Substitutions in a nanobody against a DUF2190 family protein

The target was a DUF2190 family protein from Bacillota, possibly one domain of it.

Target sequence: MKVSYEGVAEQVATFQVDTTDTTMLTPGAAVALSGNGTVKACPASATPAGVVRSVENGMAAVQVAGYMRFPCAEAMTVGYAQLALDSSKKLAAGSTGRGGLVTDVDGDTDTCGVIFC

Starting nanobody, numbered sequentially along the chain: DVQLQESGGGLVQAGGSLRLSCAASGSISSLWSIGWWRQAPGKEREFVARIVKGTTINLADSVKGRFTISIDSAENTLALQMNRLKPEDTAVYYCFAEKKSYYWGQGTQVTVSS

Co-folded model of the target and the binder:
């Protein structure tokens, strides 16, 4: 039996896509704020504001709270942590970042699930 | 849906020029963006150039000063003028467009011989 956290406390907001960033945003991509109401692909070593749910006509629906999945650093473990992308754009625990609850780590896919509030 | 068809690829000597074209099934003016990506053997697909909302041009640093992107409104086509070509420009070039989704062409091969 597989436990799913999808849909838990989801909050989605709409942002403009930063036209100076040429990275293609697709569902599941981590993003960061790059200006008022504007997002770009989350840079390495930066803290994600959320993940893209959809992009249409230069507007991104971004999940900013609830359960999200990320590529993660090999050392990721379950529990509460301060979370940001590392230099390889994988989610990692450290001394700074965004507080979140790592609920599961999948070593086969090198991904983790996180609840952000 | 947006359908995209590339043309103009081929073999060219280093220092030469090629002009790629992309025909779109609907009006290019209705797209959020239209542009070009390329994929060299053994590498990931990389951004080359695009036009956003018909006016804002983005170019990859590796092609600035050598490539020019433009829209021919009368023909409803996107063009990529590639000058001073280098062997490093050898790749399959894909037209792409952004609207309700991302749309890709089939690709056209560009080979630059030394």
């Amino acid at each position: 039996m597989k436990v799913s956290y999808e849909g838990v406390a989801e909050q989605v907001a709409t942002f403009q896509v930063d036209t100076t960033d040429t990275t293609m945003l697709t569902p599941g991509a981590a993003v960061a704020l790059s200006g008022n109401g504007t997002v770009k692909a989350c840079p390495a070593s930066a803290t994600p504001a959320g993940v893209v749910r959809s992009v249409e006509n230069g507007m991104a629906a971004v999940q900013v709270a609830g359960y999200m999945r990320f590529p993660c650093a090999e050392a990721m473990t379950v529990g509460y942590a301060q979370l940001a992308l590392d230099s390889s754009k994988k989610l990692a625990a450290g001394s700074t970042g965004r507080g979140g609850l790592v609920t599961d780590v999948d070593g086969d896919t090198d991904t983790c699930g996180v609840i952000f509030c | 849906d947006v359908q995209l068809q590339e043309s103009g690829g081929g073999l060219v000597q280093a220092g030469g020029s090629l002009r790629l074209s992309c025909a779109a099934s609907g009006s290019i003016s209705s797209l959020w963006s239209i542009g070009w990506w390329r994929q060299a053997p053994g590498k990931e697909r990389e951004f080359v150039a695009r036009i956003v909302k018909g006016t804002t041009i983005n170019l990859a640093d590796s092609v600035k000063g050598r490539f020019t992107i433009s829209i021919d409104s009368a023909e409803n086509t996107l063009a990529l003028q590639m000058n001073r070509l280098k062997p490093e420009d050898t790749a399959v070039y894909y037209c792409f467009a952004e609207k309700k989704s991302y749309y890709w062409g089939q690709g056209t091969q560009v080979t630059v011989s030394s």

All the structures and effects described here were computed, with each design judged at its predicted interface rather than measured.

In the first candidate, Trp32Tyr + Phe96Tyr + Lys100Arg made the nanobody's predicted binding far worse. In the starting design, Trp32 in CDR1 lay against target Asn57 and Gly58, while in CDR3 Phe96 met target Met24 and Lys100 met target Glu56. The substitutions look conservative, but they shrank one ring system, added a hydroxyl beside a methionine and enlarged a charged group. The complex could not be modelled reliably, and the starting design remained the parent sequence.

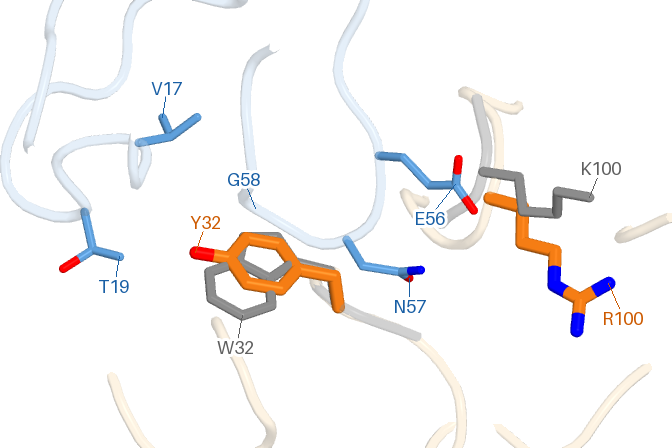
Lys100Arg and Trp32Tyr laid onto the parent's pose near target Glu56, Asn57 and Gly58, with old side chains gray, new ones orange and target residues blue. Here and below, any dashes link polar atoms that lie close in one sampled model; the text goes by what most predictions agree on, which may be fewer bonds.

Owing to Asn58Ile + Tyr102His, the modelled complex weakened sharply. Binder Asn58 in CDR2 had rested on target Thr22. Binder Tyr102 in CDR3 had covered target Met24, Leu25 and Thr26 and hydrogen-bonded to the Leu25 backbone. No dependable placement emerged, perhaps because isoleucine lacks a polar group or because histidine has less reach than tyrosine.

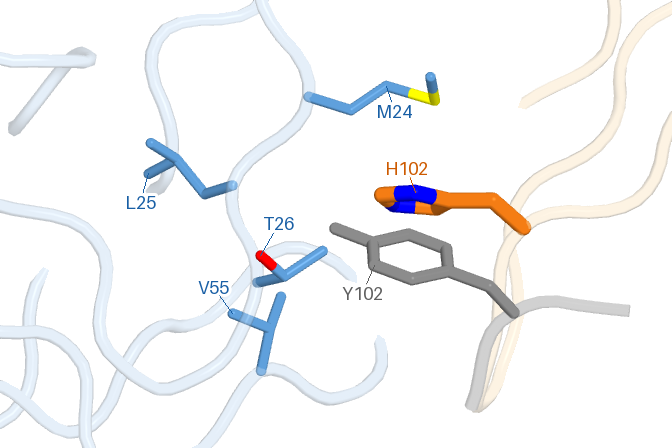
Tyr102His beside target Met24, Leu25, Thr26 and Val55.

With Arg50Tyr + Lys100Arg in place, the binder was predicted to bind much worse, and its position became uncertain. Its Arg50, in CDR2, had hydrogen-bonded to the backbone of target Thr19, a bond a rigid ring might struggle to reproduce. The arginine at 100, where lysine had met target Glu56, could also have contributed.

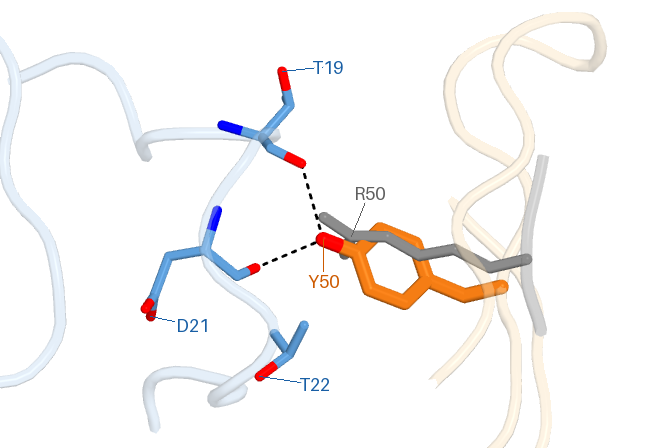
Arg50Tyr beside target Thr19, Asp21 and Thr22.

What Tyr102Arg did, basically, was boost predicted binding. The arginine kept both the contact with target Met24 and the hydrogen bond to the Leu25 backbone, while giving up the packing against Leu25 and Thr26. Fewer contacts do not explain a gain, but arginine plausibly fits here because its long stem can lie along a methionine and its tip is a good hydrogen-bond donor. This candidate became the parent sequence.

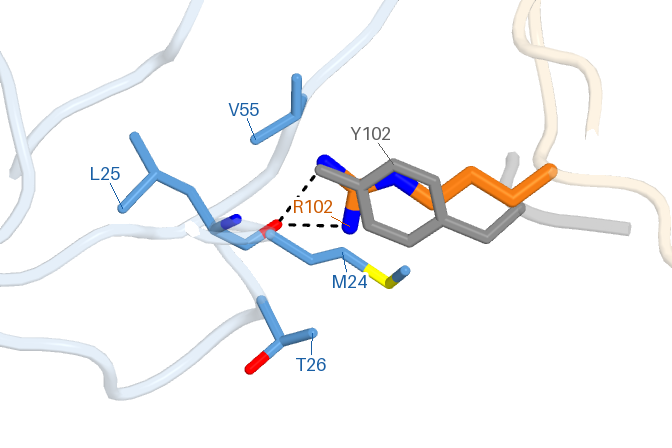
Tyr102Arg beside target Met24, Leu25, Thr26 and Val55.

The predicted consequence of Gly54Gln + Lys99Gly + Arg102Tyr was a gain in binding. Binder position 54, in CDR2, made no lasting contact before or after. Position 99, in CDR3, kept its backbone-to-backbone hydrogen bond with target Asn57, which needs no side chain. The restored Tyr102 bonded to the target's Leu25 backbone and lay against Met24, Leu25 and now Val55, while binder Trp32 picked up target Val17. Glycine may have let the loop settle better, though its effect was not isolated. All three substitutions went into the parent sequence.

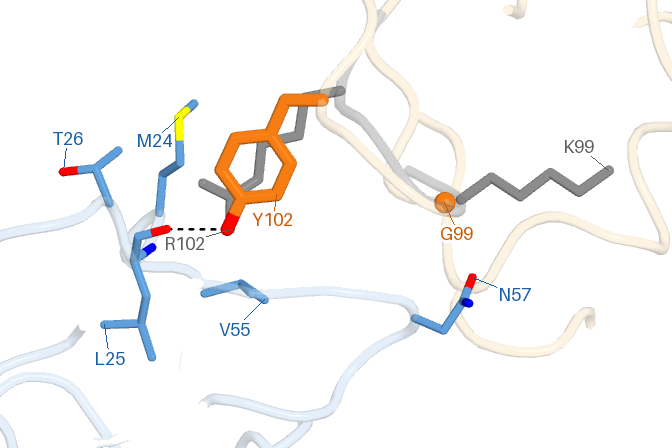
Arg102Tyr and Lys99Gly with target Met24, Leu25, Thr26, Val55 and Asn57.

The outcome of Phe96Leu + Gly99Arg + Tyr102Thr was a large loss of predicted binding, with no trustworthy model of the complex. Two aromatic rings that had covered target Met24 gave way to smaller groups, and threonine was probably too short to reach the target's Leu25 backbone. Arginine also removed glycine's flexibility next to target Asn57.

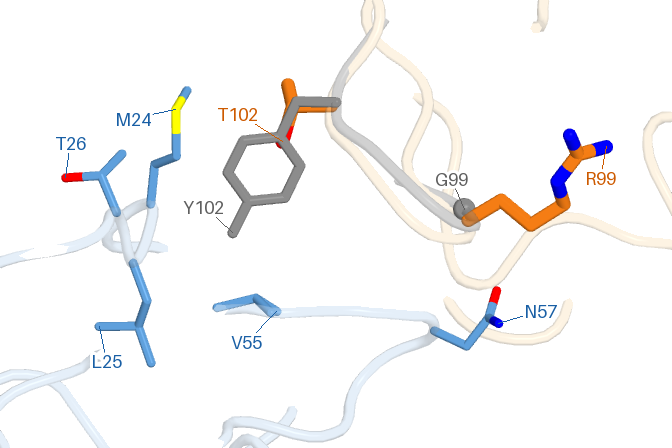
Tyr102Thr and Gly99Arg laid onto the parent's pose near target Met24, Leu25, Val55 and Asn57.

Thr56Ile made the binder far worse at binding the target in the prediction. The CDR2 threonine had no persistent contact, whereas isoleucine just grazed target Thr19 and the nanobody shifted on the target. The extra bulk may have disturbed this parent's fit while offering little in return.

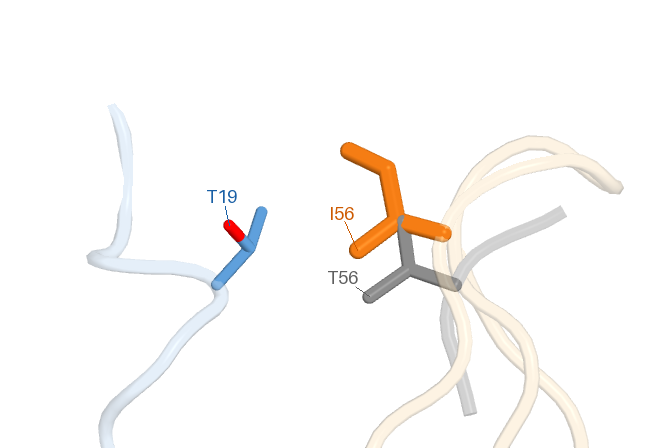
Thr56Ile beside target Thr19.

Owing to Ser30Arg + Trp32Pro + Tyr102Trp, the computed complex weakened greatly and had no well-defined arrangement. Binder Ser30 in CDR1 had only brushed target Asn57, but Trp32 had spanned target Val17, Thr19, Asn57 and Gly58, a surface proline could hardly cover. Tryptophan at 102 also lacked the hydroxyl that probably made tyrosine's bond to target Leu25.

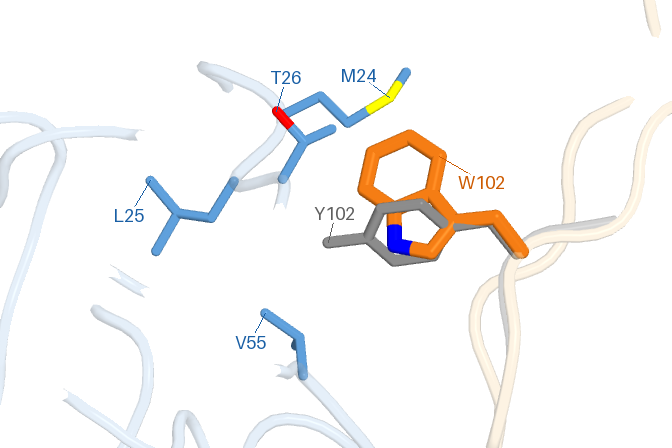
Tyr102Trp laid onto the parent's pose near target Met24, Leu25, Thr26 and Val55.

With Phe96Arg + Lys100Arg + Tyr102Arg in place, the expected binding was much poorer, and the nanobody could not be placed with confidence. Arginine had worked at 102 in an earlier background, so I would first suspect the charge replacing Phe96 against hydrophobic target Met24. The change at 100, next to target Glu56, was another possible cause.

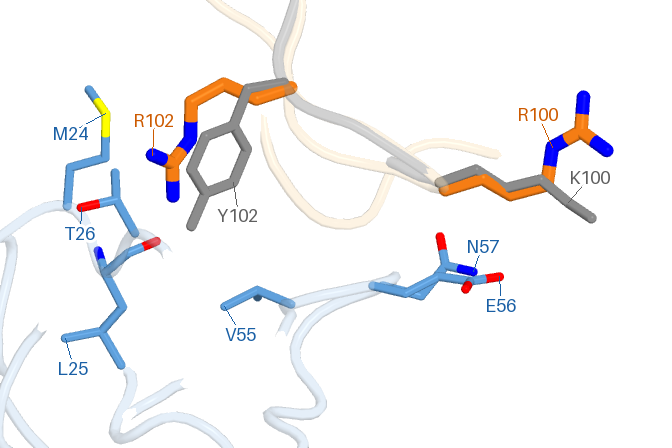
Tyr102Arg and Lys100Arg laid onto the parent's pose near target Met24, Leu25, Glu56 and Asn57.

What Trp32Pro + Tyr102Arg did was cut predicted binding severely, leaving the docking unresolved. Since arginine had previously held onto target Met24 and Leu25, proline was the likelier problem. It removed the broad ring lying across both target loops, around Thr19 and Asn57, and would have constrained the CDR1 backbone.

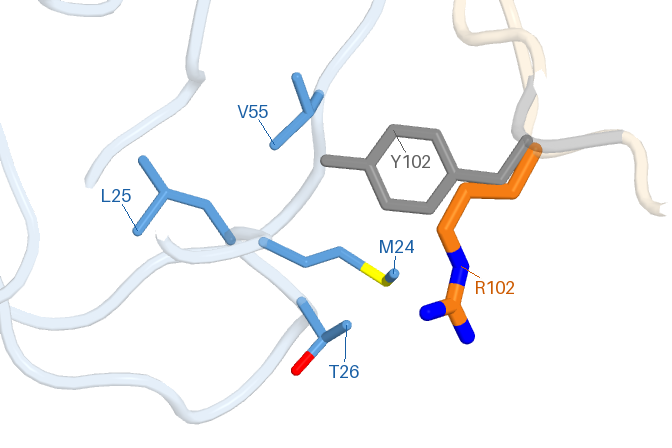
Tyr102Arg laid onto the parent's pose near target Met24, Leu25, Thr26 and Val55.

For Gly99Asn, the predicted consequence was a large loss. The backbone bond to target Asn57 survived, but contacts elsewhere did not. Binder Trp32 lost target Val17, Arg50 lost its packing against target Thr22, and Asn58 lost the hydrogen bond to the target's Thr19 backbone that it made in the parent. This suggests that glycine at 99 helped the whole binding face seat itself.

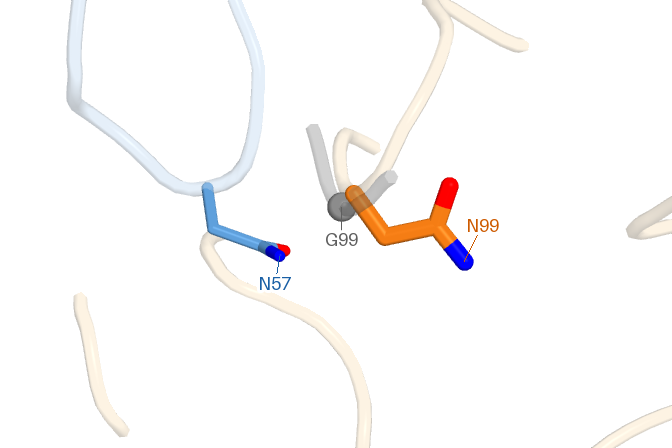
Gly99Asn beside target Asn57.

The outcome of Ser30Asn + Tyr102Ile was a steep fall in predicted binding, and the modelled placement was unreliable. The serine's contact with target Asn57 had been marginal. Isoleucine seemed the more serious change, since it could offer hydrophobic surface to target Met24 but no side-chain hydrogen bond to Leu25.

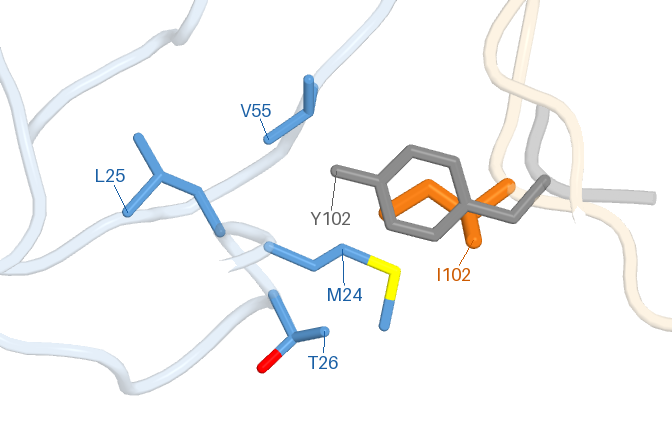
Tyr102Ile beside target Met24, Leu25, Thr26 and Val55.

Asn58Pro + Phe96Ser + Tyr102Trp made predicted binding far worse, with no convincing complex. Proline took away the amide that had met target Thr19 and Thr22, serine removed a ring from target Met24, and tryptophan changed the shape facing target Leu25. Any of these could have been responsible.

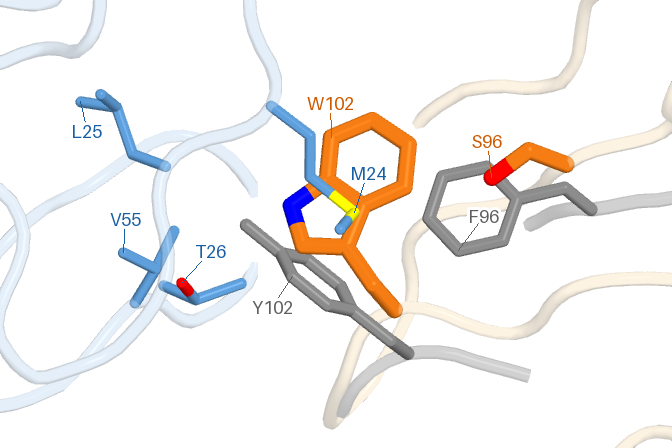
Tyr102Trp and Phe96Ser near target Met24, Leu25, Thr26 and Val55.

Owing to Arg50Phe alone, the modelled complex weakened drastically and its geometry became uncertain. The arginine had bonded to the backbone of target Thr19 and leaned on Thr22. Phenylalanine has bulk but no donor, so it probably suited this polar, aspartate-containing loop poorly.

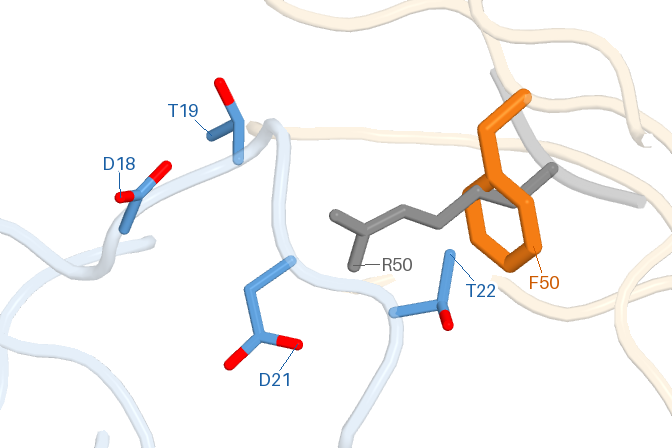
Arg50Phe beside target Asp18, Thr19, Asp21 and Thr22.

With Val52Thr + Phe96Tyr in place, the binder was expected to bind far worse, and no clear binding mode emerged. Binder Val52 in CDR2 had lightly touched target Thr19, and Phe96 had sat against target Met24. Each substitution introduced a hydroxyl, which can be costly if buried without a partner.

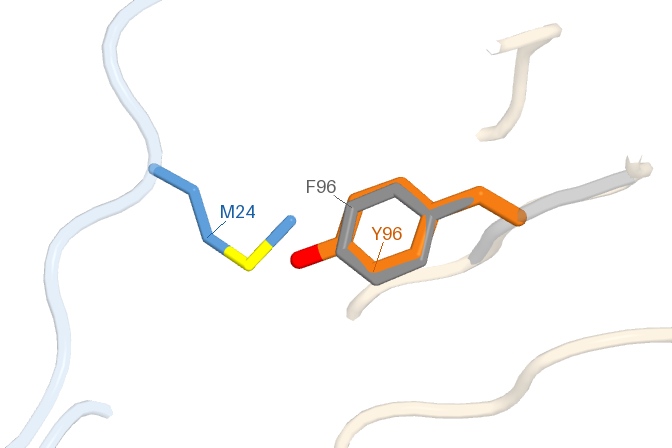
Phe96Tyr laid onto the parent's pose beside target Met24.

What Ser30Val + Trp32His + Tyr102Pro did was greatly reduce predicted binding, leaving the nanobody's position in doubt. Valine put a nonpolar group near target Asn57, and histidine offered less area than the tryptophan had spread over target Val17, Thr19, Asn57 and Gly58. Proline had no donor for target Leu25 and may have distorted CDR3.

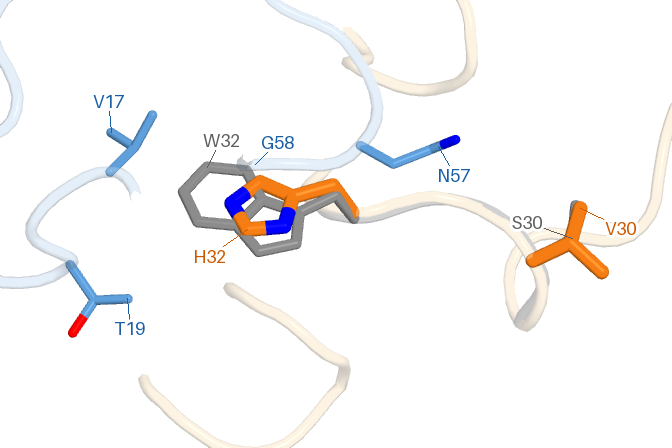
Trp32His and Ser30Val laid onto the parent's pose near target Val17, Thr19, Asn57 and Gly58.

The consequence of Thr56Ile + Tyr102Arg was a gain in predicted binding. Binder Ile56 now sat properly against target Thr19, which binder Trp32 no longer contacted. Arg102 kept target Met24 and the Leu25 backbone bond, but dropped tyrosine's packing against Leu25 and Val55. Thr56Ile alone had done badly on this same parent, so the identity of residue 102 made the difference, perhaps because flexible arginine accommodated a fit that tyrosine could not. Whether isoleucine added anything over arginine alone was not tested. Both substitutions entered the parent sequence.

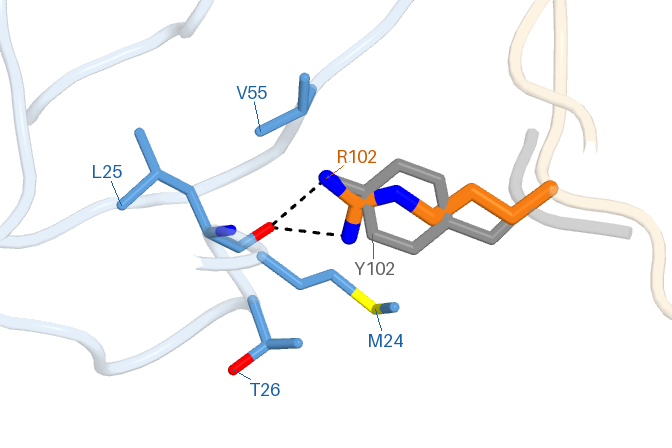
Tyr102Arg with target Met24, Leu25, Thr26 and Val55.

The outcome of Arg50Gln + Phe96Tyr was a heavy loss of predicted binding, without a dependable structure. Glutamine can donate hydrogen bonds, but it is uncharged and may have been too short to replace arginine at target Thr19 and Thr22. The added hydroxyl beside target Met24 was a suspect too.

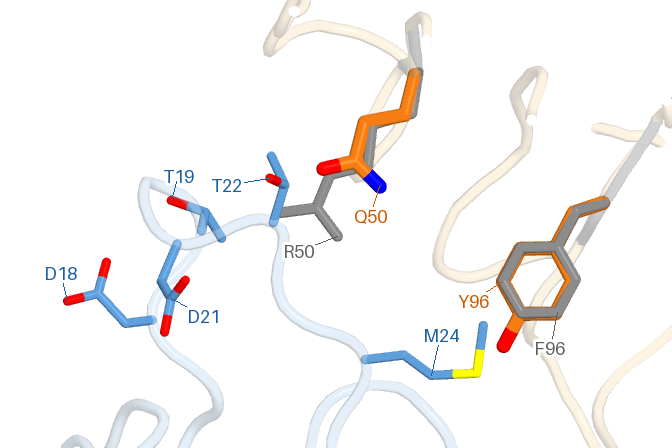
Arg50Gln and Phe96Tyr laid onto the parent's pose near target Thr19, Thr22 and Met24.

Arg50Leu made the computed binding far worse, and the complex could not be pinned down. Leucine might mimic part of arginine's stem against target Thr22, but it cannot bond to the Thr19 backbone. As with phenylalanine, a hydrophobic side chain apparently could not stand in for the long, charged donor.

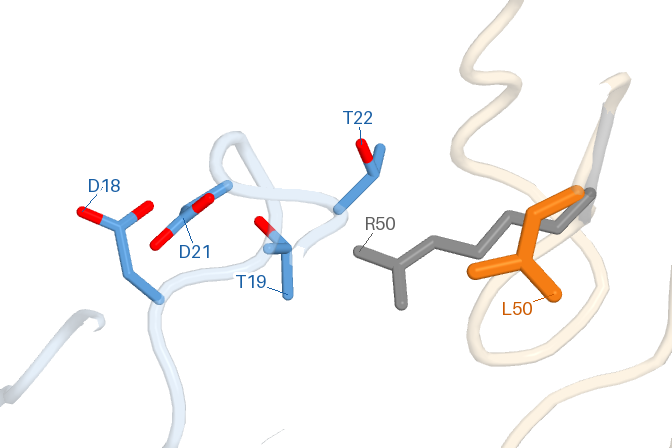
Arg50Leu beside target Asp18, Thr19, Asp21 and Thr22.

The best design overall carried Gly54Gln + Thr56Ile + Lys99Gly + Tyr102Arg relative to the start. It was predicted to bind far better than the starting nanobody, and its interface was modelled with confidence.

Final sequence: DVQLQESGGGLVQAGGSLRLSCAASGSISSLWSIGWWRQAPGKEREFVARIVKQTIINLADSVKGRFTISIDSAENTLALQMNRLKPEDTAVYYCFAEGKSRYWGQGTQVTVSS

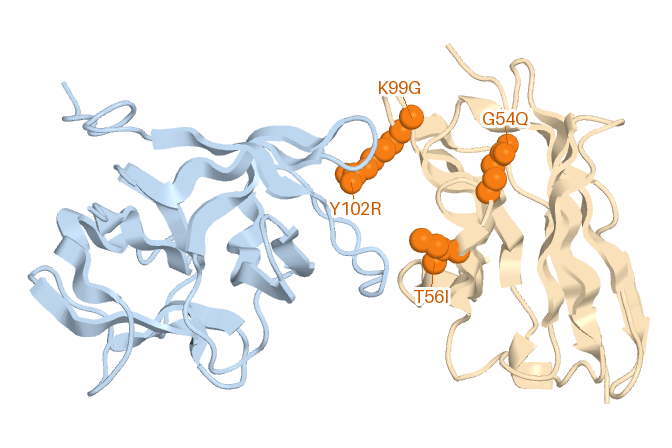
The whole final complex, with the target pale blue, the binder pale orange and side chains that differ from the start as orange spheres.

The predictions favor a binder that surrounds target Met24 with large side chains and hydrogen-bonds to the exposed backbone of the target's loops. Binder Phe96 and framework Trp37 and Trp104 supplied aromatic surfaces for Met24. Position 102 did best with a long side chain able to cover Met24 and bond to Leu25, either arginine or tyrosine depending on the rest of the binder.

At target Thr19 and Thr22, the models favor binder Arg50 and Asn58 as hydrogen-bonding partners, with Val52 and Ile56 against Thr19 and framework Phe47 against Thr22. Ile56 was favorable only in combination with Arg102. Around target Asn57, they favor a broad Trp32, which also covered Val17 and Gly58, and backbone bonding from Gly99 and Lys100.

The clearest things to avoid, on these predictions, are hydrophobic replacements for Arg50 and asparagine in place of Gly99. Every candidate that replaced Trp32, Asn58, Phe96 or Lys100, or put anything but tyrosine or arginine at 102, also fared much worse. Those changes always came with others, however, so their individual costs remain uncertain.